A binder at this site had to accommodate two kinds of chemistry at once: aromatic and aliphatic side chains, which are favorable to bury, and charged ones close by, which are costly to take out of water without a partner. The target was NADH dehydrogenase subunit N from Mameliella, possibly just one domain of it, and the binder was a nanobody. All structures and binding outcomes here were computed, and none was measured.

Target sequence: MIRAALLLCAFCASPVLAQEMTLSERLRALSAPAPTDFYEDERQGDLDLIASHAPALFGDDGAVIVMFSGPECGSCGTAWTDLQDMAQAQGVPVRLLDTGEPENAALMQALTLDTLPSYVMRDRLIRGEMPAFVLGRYLAE

Starting nanobody: QLQLVESGGGLVQAGGSMRLSCAASRNIAFLIMGWHRQAPGKQRELVAKIRSDKTKYADSVKGRFTISRDNTKNTVYLQMNSLKVEDTAVYYCAAYDFNADEDYWGQGTQVTVSS

This is the structural model for those sequences.
């Protein structure tokens, strides 16, 4: 009788994991055991590229979002300003890599990114412009 | 949300050709687009996928099927040539938003290949 009460208390020790899942994560979990997840190779490929270049991407200060910009990108100025505003509001570090510098251009190519702007987080590559509030939402996930 | 609507399915004789279309309700340029199929009594399988200009095909359709897209029309195509009876299935258009880790599916279109 007393030993059964101790087992019930063990279930109270792990409520945090269930409360942190987003709607997107919950929907994927409901479909995740199916053998039809045909896009996992694309996801894993991106993660491997990010990991192999992480020091050059994120730097020593631990940027959480990296944006690629370049001299031939009409929308990059506005995209960077919006990202900086969101980053300041959320208190997170962000980093700009301008492809006018050859090292940054080579890094963008190594990541197979072909569109300006592009963004890098530790868990994803984002090709093309993304509203800053969406990027902030991804951080909260 | 993203809506996907397939069209172009139907009945075709073996050796024939058919083109499927998938209209998307918003910009697909940065999505992974794909065609899947499910034959009676079988599991759904990937037929072809396209990301940017890179394509991948199931071995069973390589050389016979071609995936393509027109981003100005938000439309993905599957050109199916040299059709075989074993290509008979419901064909689904799918999109994967890698950025949001979400997938979207159309309602499916029946392709029937008669001998």
């Amino acid at each position: 009788m007393i030993r059964a009460a101790l087992l019930l208390c063990a279930f109270c020790a792990s409520p945090v994991l269930a409360q942190e899942m987003t709607l997107s994560e919950r929907l994927r979990a409901l479909s995740a055991p199916a053998p039809t997840d045909f896009y996992e190779d694309e996801r894993q490929g991106d993660l491997d590229l990010i990991a192999s270049h992480a020091p050059a991407l994120f730097g020593d200060d631990g940027a959480v979002i990296v944006m690629f910009s370049g001299p031939e990108c009409g929308s990059c100025g506005t995209a960077w300003t919006d990202l900086q505003d969101m980053a300041q509001a959320q208190g997170v570090p962000v980093r700009l890599l301008d492809t006018g510098e050859p090292e940054n251009a080579a890094l963008m190519q190594a990541l197979t990114l072909d569109t300006l702007p592009s963004y890098v987080m530790r868990d994803r590559l984002i090709r093309g412009e993304m509203p800053a509030f969406v990027l902030g939402r991804y951080l909260a996930e | 949300q993203l809506q996907l609507v397939e069209s172009g399915g139907g009945l075709v004789q073996a050796g024939g050709s058919m083109r499927l279309s998938c209209a998307a309700s918003r910009n697909i340029a940065f999505l992974i687009m794909g065609w899947h199929r499910q034959a009676p009594g079988k599991q759904r399988e990937l037929v072809a996928k396209i990301r940017s200009d890179k394509t991948k095909y199931a071995d069973s359709v390589k050389g016979r099927f071609t995936i393509s897209r027109d981003n100005t029309k938000n439309t993905v195509y599957l050109q199916m040539n040299s059709l075989k009876v074993e290509d008979t299935a419901v064909y689904y258009c799918a999109a994967y938003d890698f950025n949001a880790d979400e997938d979207y599916w159309g309602q499916g279109t029946q392709v029937t290949v008669s001998s």

Numbering runs sequentially along each chain, not by an antibody scheme. Each candidate was built on and compared with the current lead, initially the starting nanobody.

N99S, in CDR3, was predicted to destabilize the complex. The binder's Asn99 had rested against target Ile126 and Met130 while its backbone hydrogen-bonded to Arg124. With serine, the nanobody could not be placed reliably on the target. Serine is also polar but is shorter, so lost reach was a plausible cause.

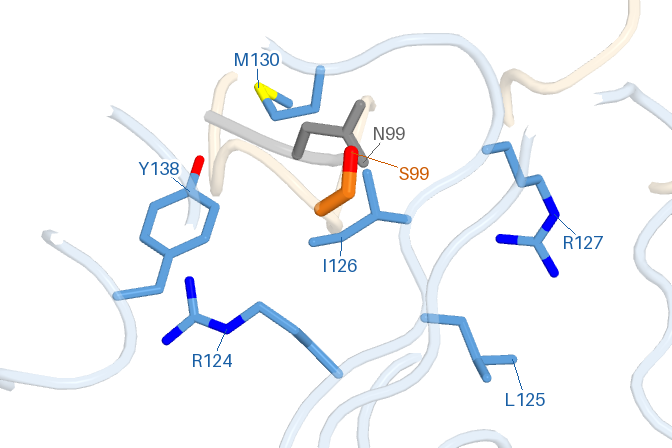
N99S, with the old side chain in gray, the new one in orange and target residues including Arg124, Ile126 and Met130 in blue. The close-ups each come from a single predicted structure, whose polar contacts are dashed; only those that persist from model to model count as bonds in the text.

K54R, in CDR2, left the modelled interaction about as strong as before and was not kept. Lys54 had no consistent partner, whereas arginine formed a salt bridge with target Glu42. The pose shifted, however, and binder Phe98 lost contact with target Arg124, so the gain and loss may have cancelled.

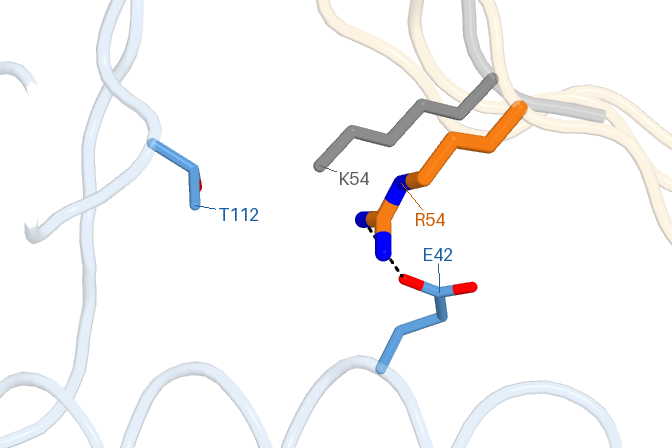
K54R shown with target Glu42 and Thr112.

With I32L, in CDR1, the modelled interaction got much stronger, and this candidate became the current lead. Isoleucine had touched target Tyr39 and Glu42; leucine lay against both Phe38 and Tyr39. The nanobody settled into a different pose, in which framework His36 met target Pro35, Pro40 met target Met21, and Arg44 hydrogen-bonded to the backbone of target Ala32. Binder Lys49 gave up its salt bridge to Glu42, and binder Phe98 left Arg124.

Leucine has the same volume as isoleucine but branches one carbon farther from the backbone. That shape probably fitted the aromatic pair better and let the framework engage.

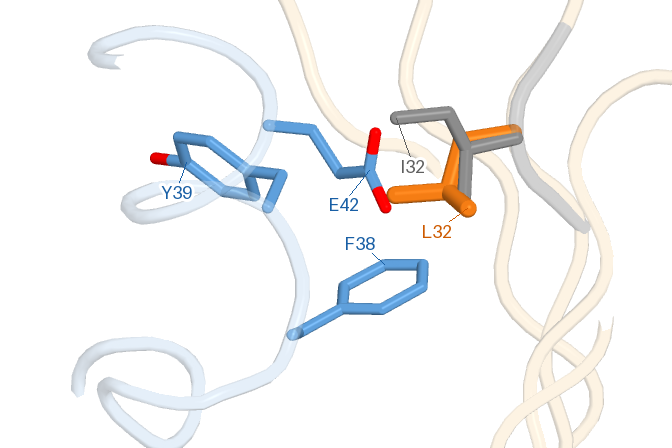
I32L beside target Phe38, Tyr39 and Glu42, with the old binder laid onto the new pose.

A95F, in CDR3, was predicted to destabilize the complex severely. Alanine had only grazed target Phe38, and the much larger phenylalanine found no lasting contact at all. In the altered pose, binder Leu46 reached Phe38 and Lys49 regained Glu42, but Leu32 lost Phe38, and the framework contacts with target Pro35 and Met21 disappeared. The ring seems to have had no suitable space to fill.

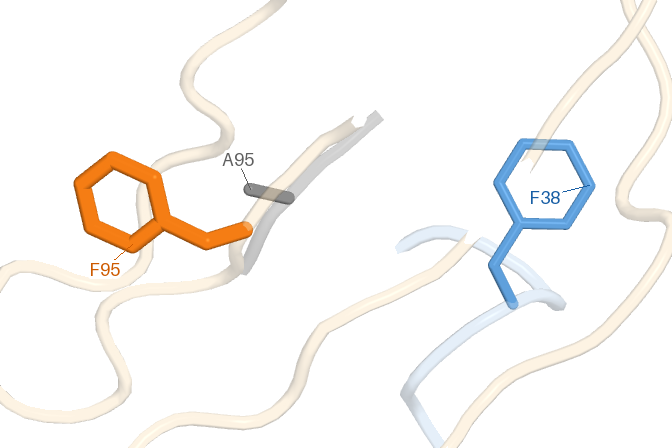
A95F next to target Phe38.

L32Y made the modelled interaction far weaker. Where leucine had nestled against target Phe38 and Tyr39, tyrosine yielded no dependable binding pose. Aromatic rings can pair well, but a long, rigid side chain with a polar tip was probably more than this space could accept.

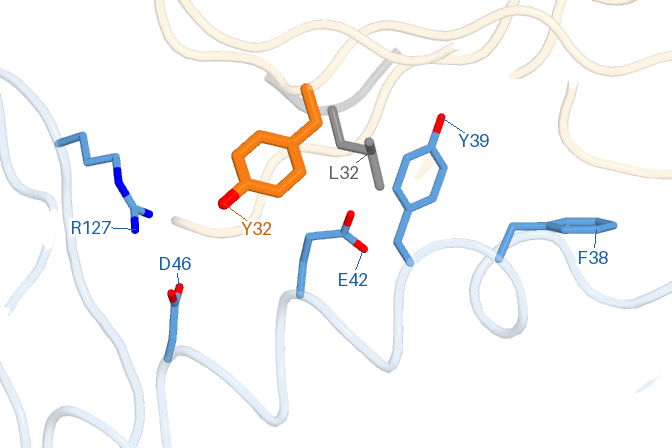
L32Y with target Phe38, Tyr39, Glu42, Asp46 and Arg127.

The CDR3 substitution Y96A weakened the modelled interaction sharply. Tyrosine had contacted target Phe38, Tyr39 and Arg43, and alanine retained only the aromatic pair. As the pose moved, binder Phe30 picked up target Gly128 and Phe98 picked up Tyr39, but framework Pro40 lost Met21 and Arg44 lost its hydrogen bonds to the target backbone at Ala32 and Pro33. A methyl group apparently could not replace a ring's broad surface, even while touching some of the same neighbors.

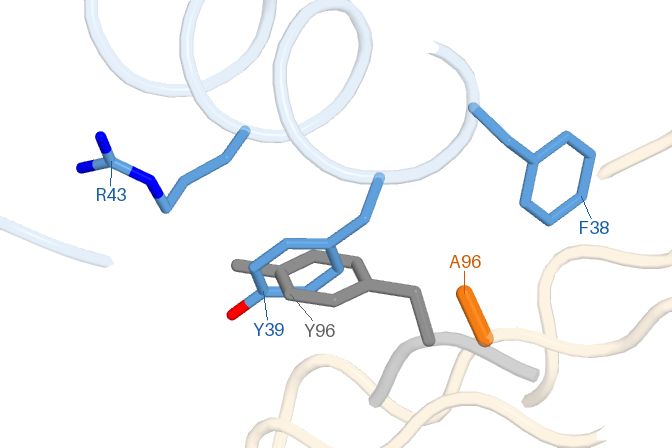
Y96A alongside target Phe38, Tyr39 and Arg43.

R51Y, in CDR2, was predicted to destabilize the complex. Arg51 had formed salt bridges with target Glu42 and Asp46, despite lying near the positive Arg127. Tyrosine removed that repulsion, hydrogen-bonded to Arg127 and leaned on Glu42, while binder Lys49 switched its salt bridge from Asp41 to Glu42. Pairing with the acids was probably worth more than relieving the like-charge approach.

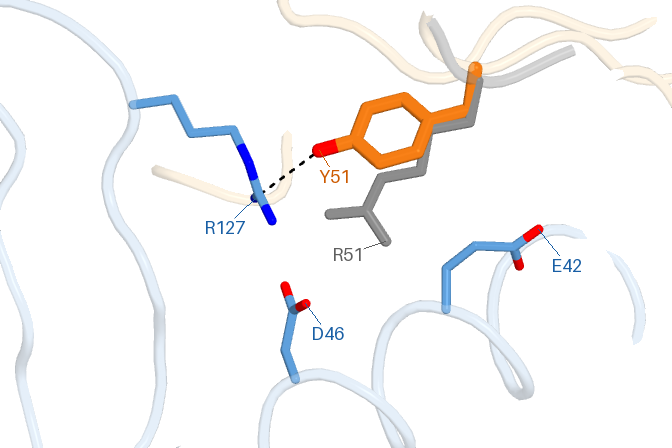
R51Y among target Glu42, Asp46 and Arg127.

Y96H strengthened the modelled interaction and joined I32L in the current lead. Of tyrosine's target partners, Phe38, Tyr39 and Arg43, histidine kept only Tyr39. The gains were nearby: binder Arg51 now packed against target Glu42, and Phe98 against Tyr39. One reading is that histidine preserved the flat ring that alanine lacked while allowing its neighbors to settle differently.

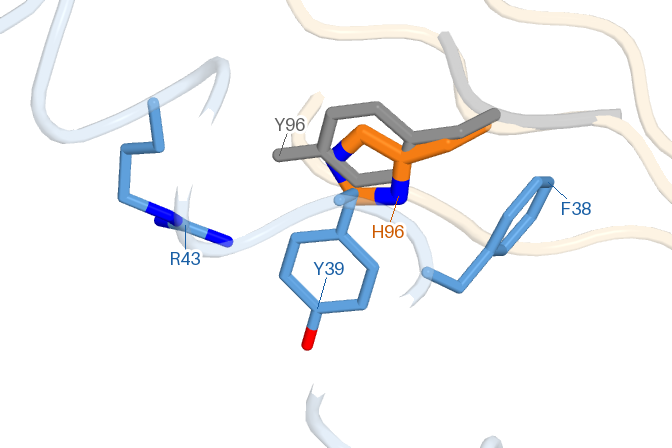
Y96H shown with target Phe38, Tyr39 and Arg43.

After F30L, in CDR1, the modelled interaction was much weaker. Leucine touched the same target residues as phenylalanine, Thr115 and Arg127, but the nanobody shifted. Binder Lys49 gained a salt bridge to Glu42 and Ser52 a hydrogen bond to Asp114, while framework His36 came off target Pro35, and Gln38 and Pro40 came off Met21. An aromatic face can interact favorably with arginine, and that may have helped hold the whole binder in position.

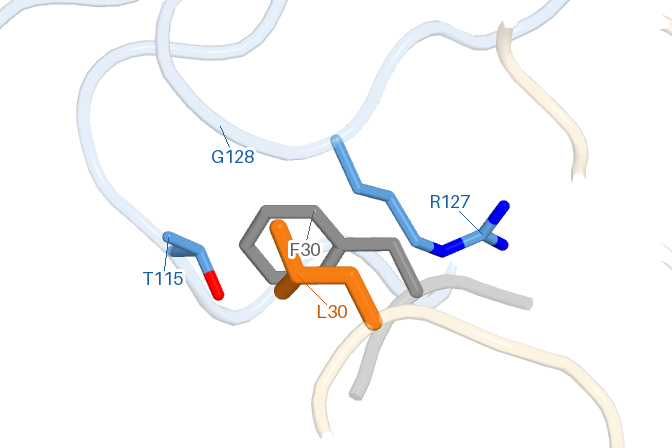
F30L beside target Thr115, Arg127 and Gly128.

L32K was predicted to destabilize the complex greatly. Leucine's packing against target Phe38 and Tyr39 gave way to a model with no trustworthy pose. Although target Asp41 and Glu42 were nearby, lysine would probably have had to bury its charge against the rings, and it lacked leucine's branched shape.

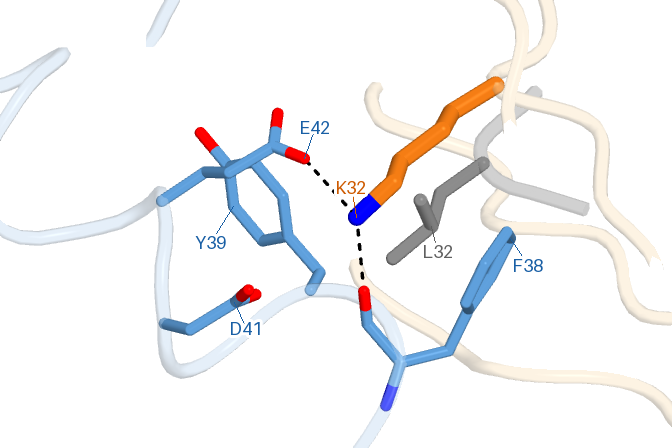
L32K with target Phe38, Tyr39, Asp41 and Glu42.

N99S, now on the I32L/Y96H background, made the modelled interaction far weaker. In this lead, Asn99 contacted target Ile126 and Met130, used its backbone to hydrogen-bond to Arg124 and Tyr138, and used its side chain to bond to the backbone of Arg127. Serine again left the pose unresolved. The heavier penalty this time may have reflected that side-chain bond, which a shorter hydroxyl group would struggle to reproduce.

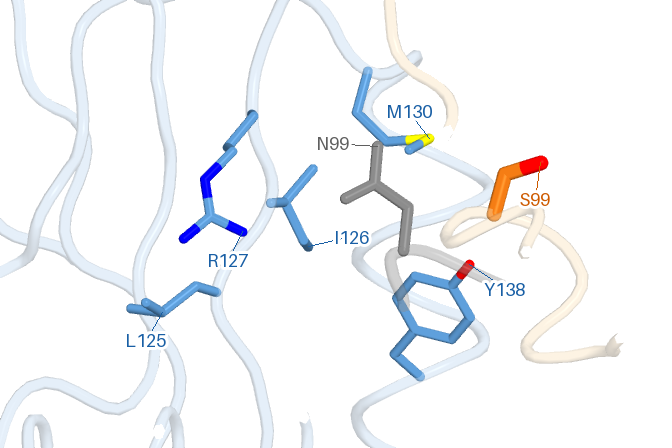
N99S with target Leu125, Ile126, Arg127, Met130 and Tyr138.

With R51T, the modelled interaction also got much weaker. Arginine had lain along target Glu42 and paired with both it and Asp46; threonine produced no convincing arrangement of the complex. Tyrosine at this position had at least offered reach and a hydrogen bond. Threonine had neither length nor charge, which could explain its larger penalty, though the backgrounds differed.

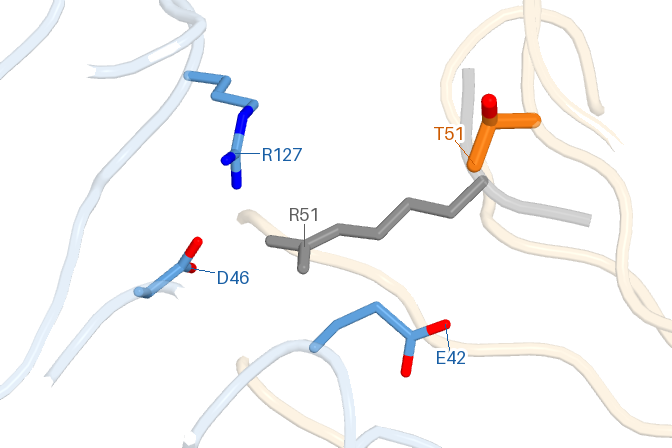
R51T near target Glu42, Asp46 and Arg127.

D53E, in CDR2, was predicted to destabilize the complex. Neither acid made a persistent contact with the target. Binder Leu32 gained target Glu42, but framework Gln38 and Pro40 lost Met21, and Arg44 lost its bond to the Ala32 backbone. The contacts did not reveal how an extra methylene caused these distant changes.

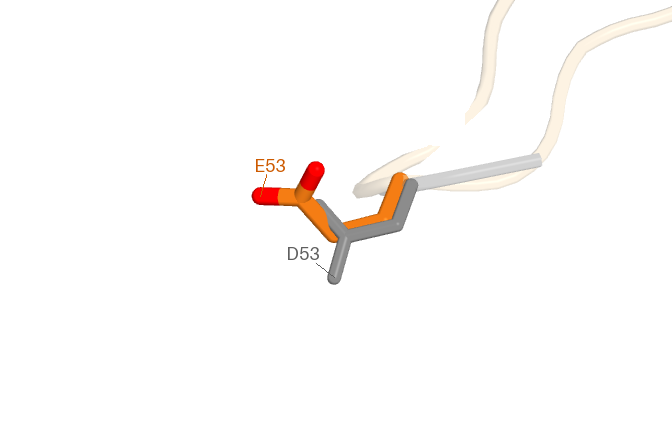
D53E, with no target residue close enough to be drawn.

A100Y, in CDR3, was predicted to stabilize the complex and was carried forward with I32L/Y96H. Alanine had scarcely reached target Arg124 and Tyr138, whereas tyrosine lay across Met130 and Val134. Binder Asp101 also gained a salt bridge to Arg124, while Asn99 lost its backbone bond to that residue and framework Trp105 lost target Leu30. Covering the hydrophobic methionine and valine with a broad ring was the likely benefit.

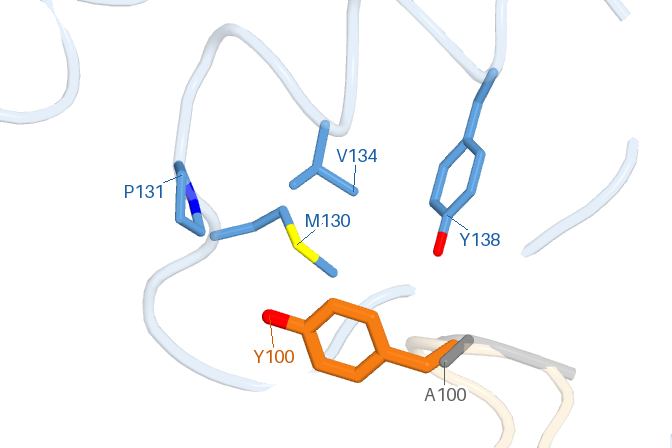
A100Y alongside target Met130, Pro131, Val134 and Tyr138.

K56H, in CDR2, made little difference to the modelled interaction, and the current lead stayed. Lysine's salt bridge to target Asp41 vanished, and histidine formed nothing steady in its place. That bridge may have contributed little, as is common for ion pairs competing with water.

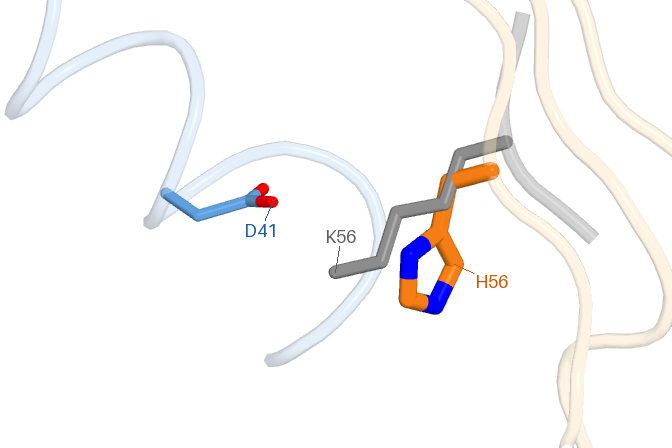
K56H shown with target Asp41.

The predicted stability of the complex was essentially unchanged by D101G, in CDR3, which was not adopted. Aspartate had paired with target Arg43 and Arg124, while glycine had no regular partner. These bridges therefore looked dispensable, supporting the idea that A100Y had helped mainly through packing.

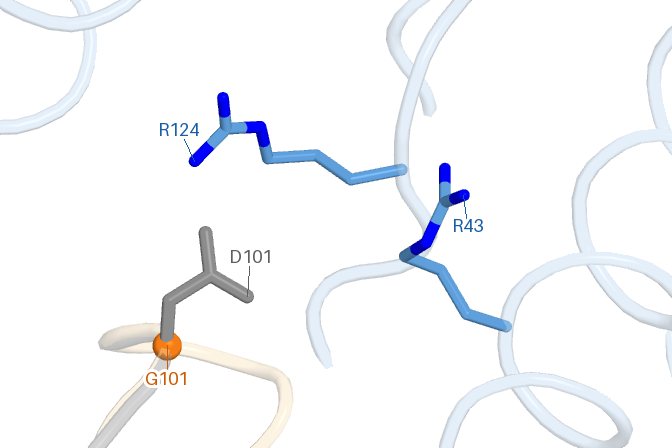
D101G near target Arg43 and Arg124.

H96W left the modelled interaction at about the same strength, so histidine stayed. In the current lead, His96 touched both target Phe38 and Tyr39, and tryptophan did likewise. Tolerance of so large a ring argued against small size alone as histidine's advantage over tyrosine, which the contacts did not fully explain.

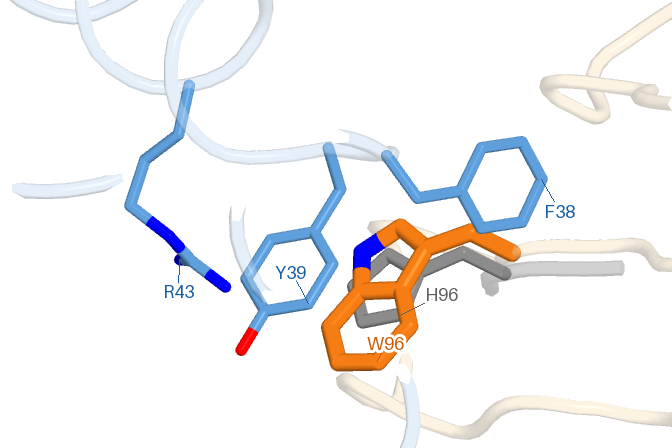
H96W beside target Phe38, Tyr39 and Arg43.

The best design overall was I32L/Y96H/A100Y. Its modelled interaction was much stronger than that of the starting nanobody, and its interface was predicted with confidence.

Final nanobody: QLQLVESGGGLVQAGGSMRLSCAASRNIAFLLMGWHRQAPGKQRELVAKIRSDKTKYADSVKGRFTISRDNTKNTVYLQMNSLKVEDTAVYYCAAHDFNYDEDYWGQGTQVTVSS

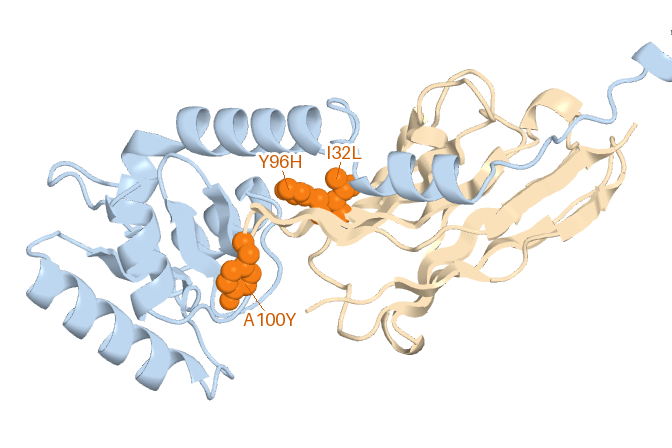
The whole final complex, with the target in pale blue, the binder in pale orange and the I32L/Y96H/A100Y side chains as orange spheres.

Taken together, the predictions favored a close fit around target Phe38 and Tyr39. Binder position 32 did best with leucine, well ahead of isoleucine, tyrosine or lysine. Position 96 called for a ring, with histidine ahead of tyrosine and tryptophan comparable to histidine, while position 95 was better left small. Elsewhere, the models preferred aromatic Phe30 against target Thr115 and Arg127, the long, positive Arg51 across Glu42 and Asp46, the Asn99 amide at the Arg127 backbone, and Tyr100 over Met130 and Val134.

Salt bridges from binder positions 54, 56 and 101 mattered little when changed individually. The predictions argued against shortening residue 51 or 99, removing the ring at 30 or 96, or lengthening Asp53. They also favored poses that kept the nanobody framework against target Met21 and the stretch from Ala32 to Pro35, since several weaker candidates lost contacts there even while gaining others in the loops.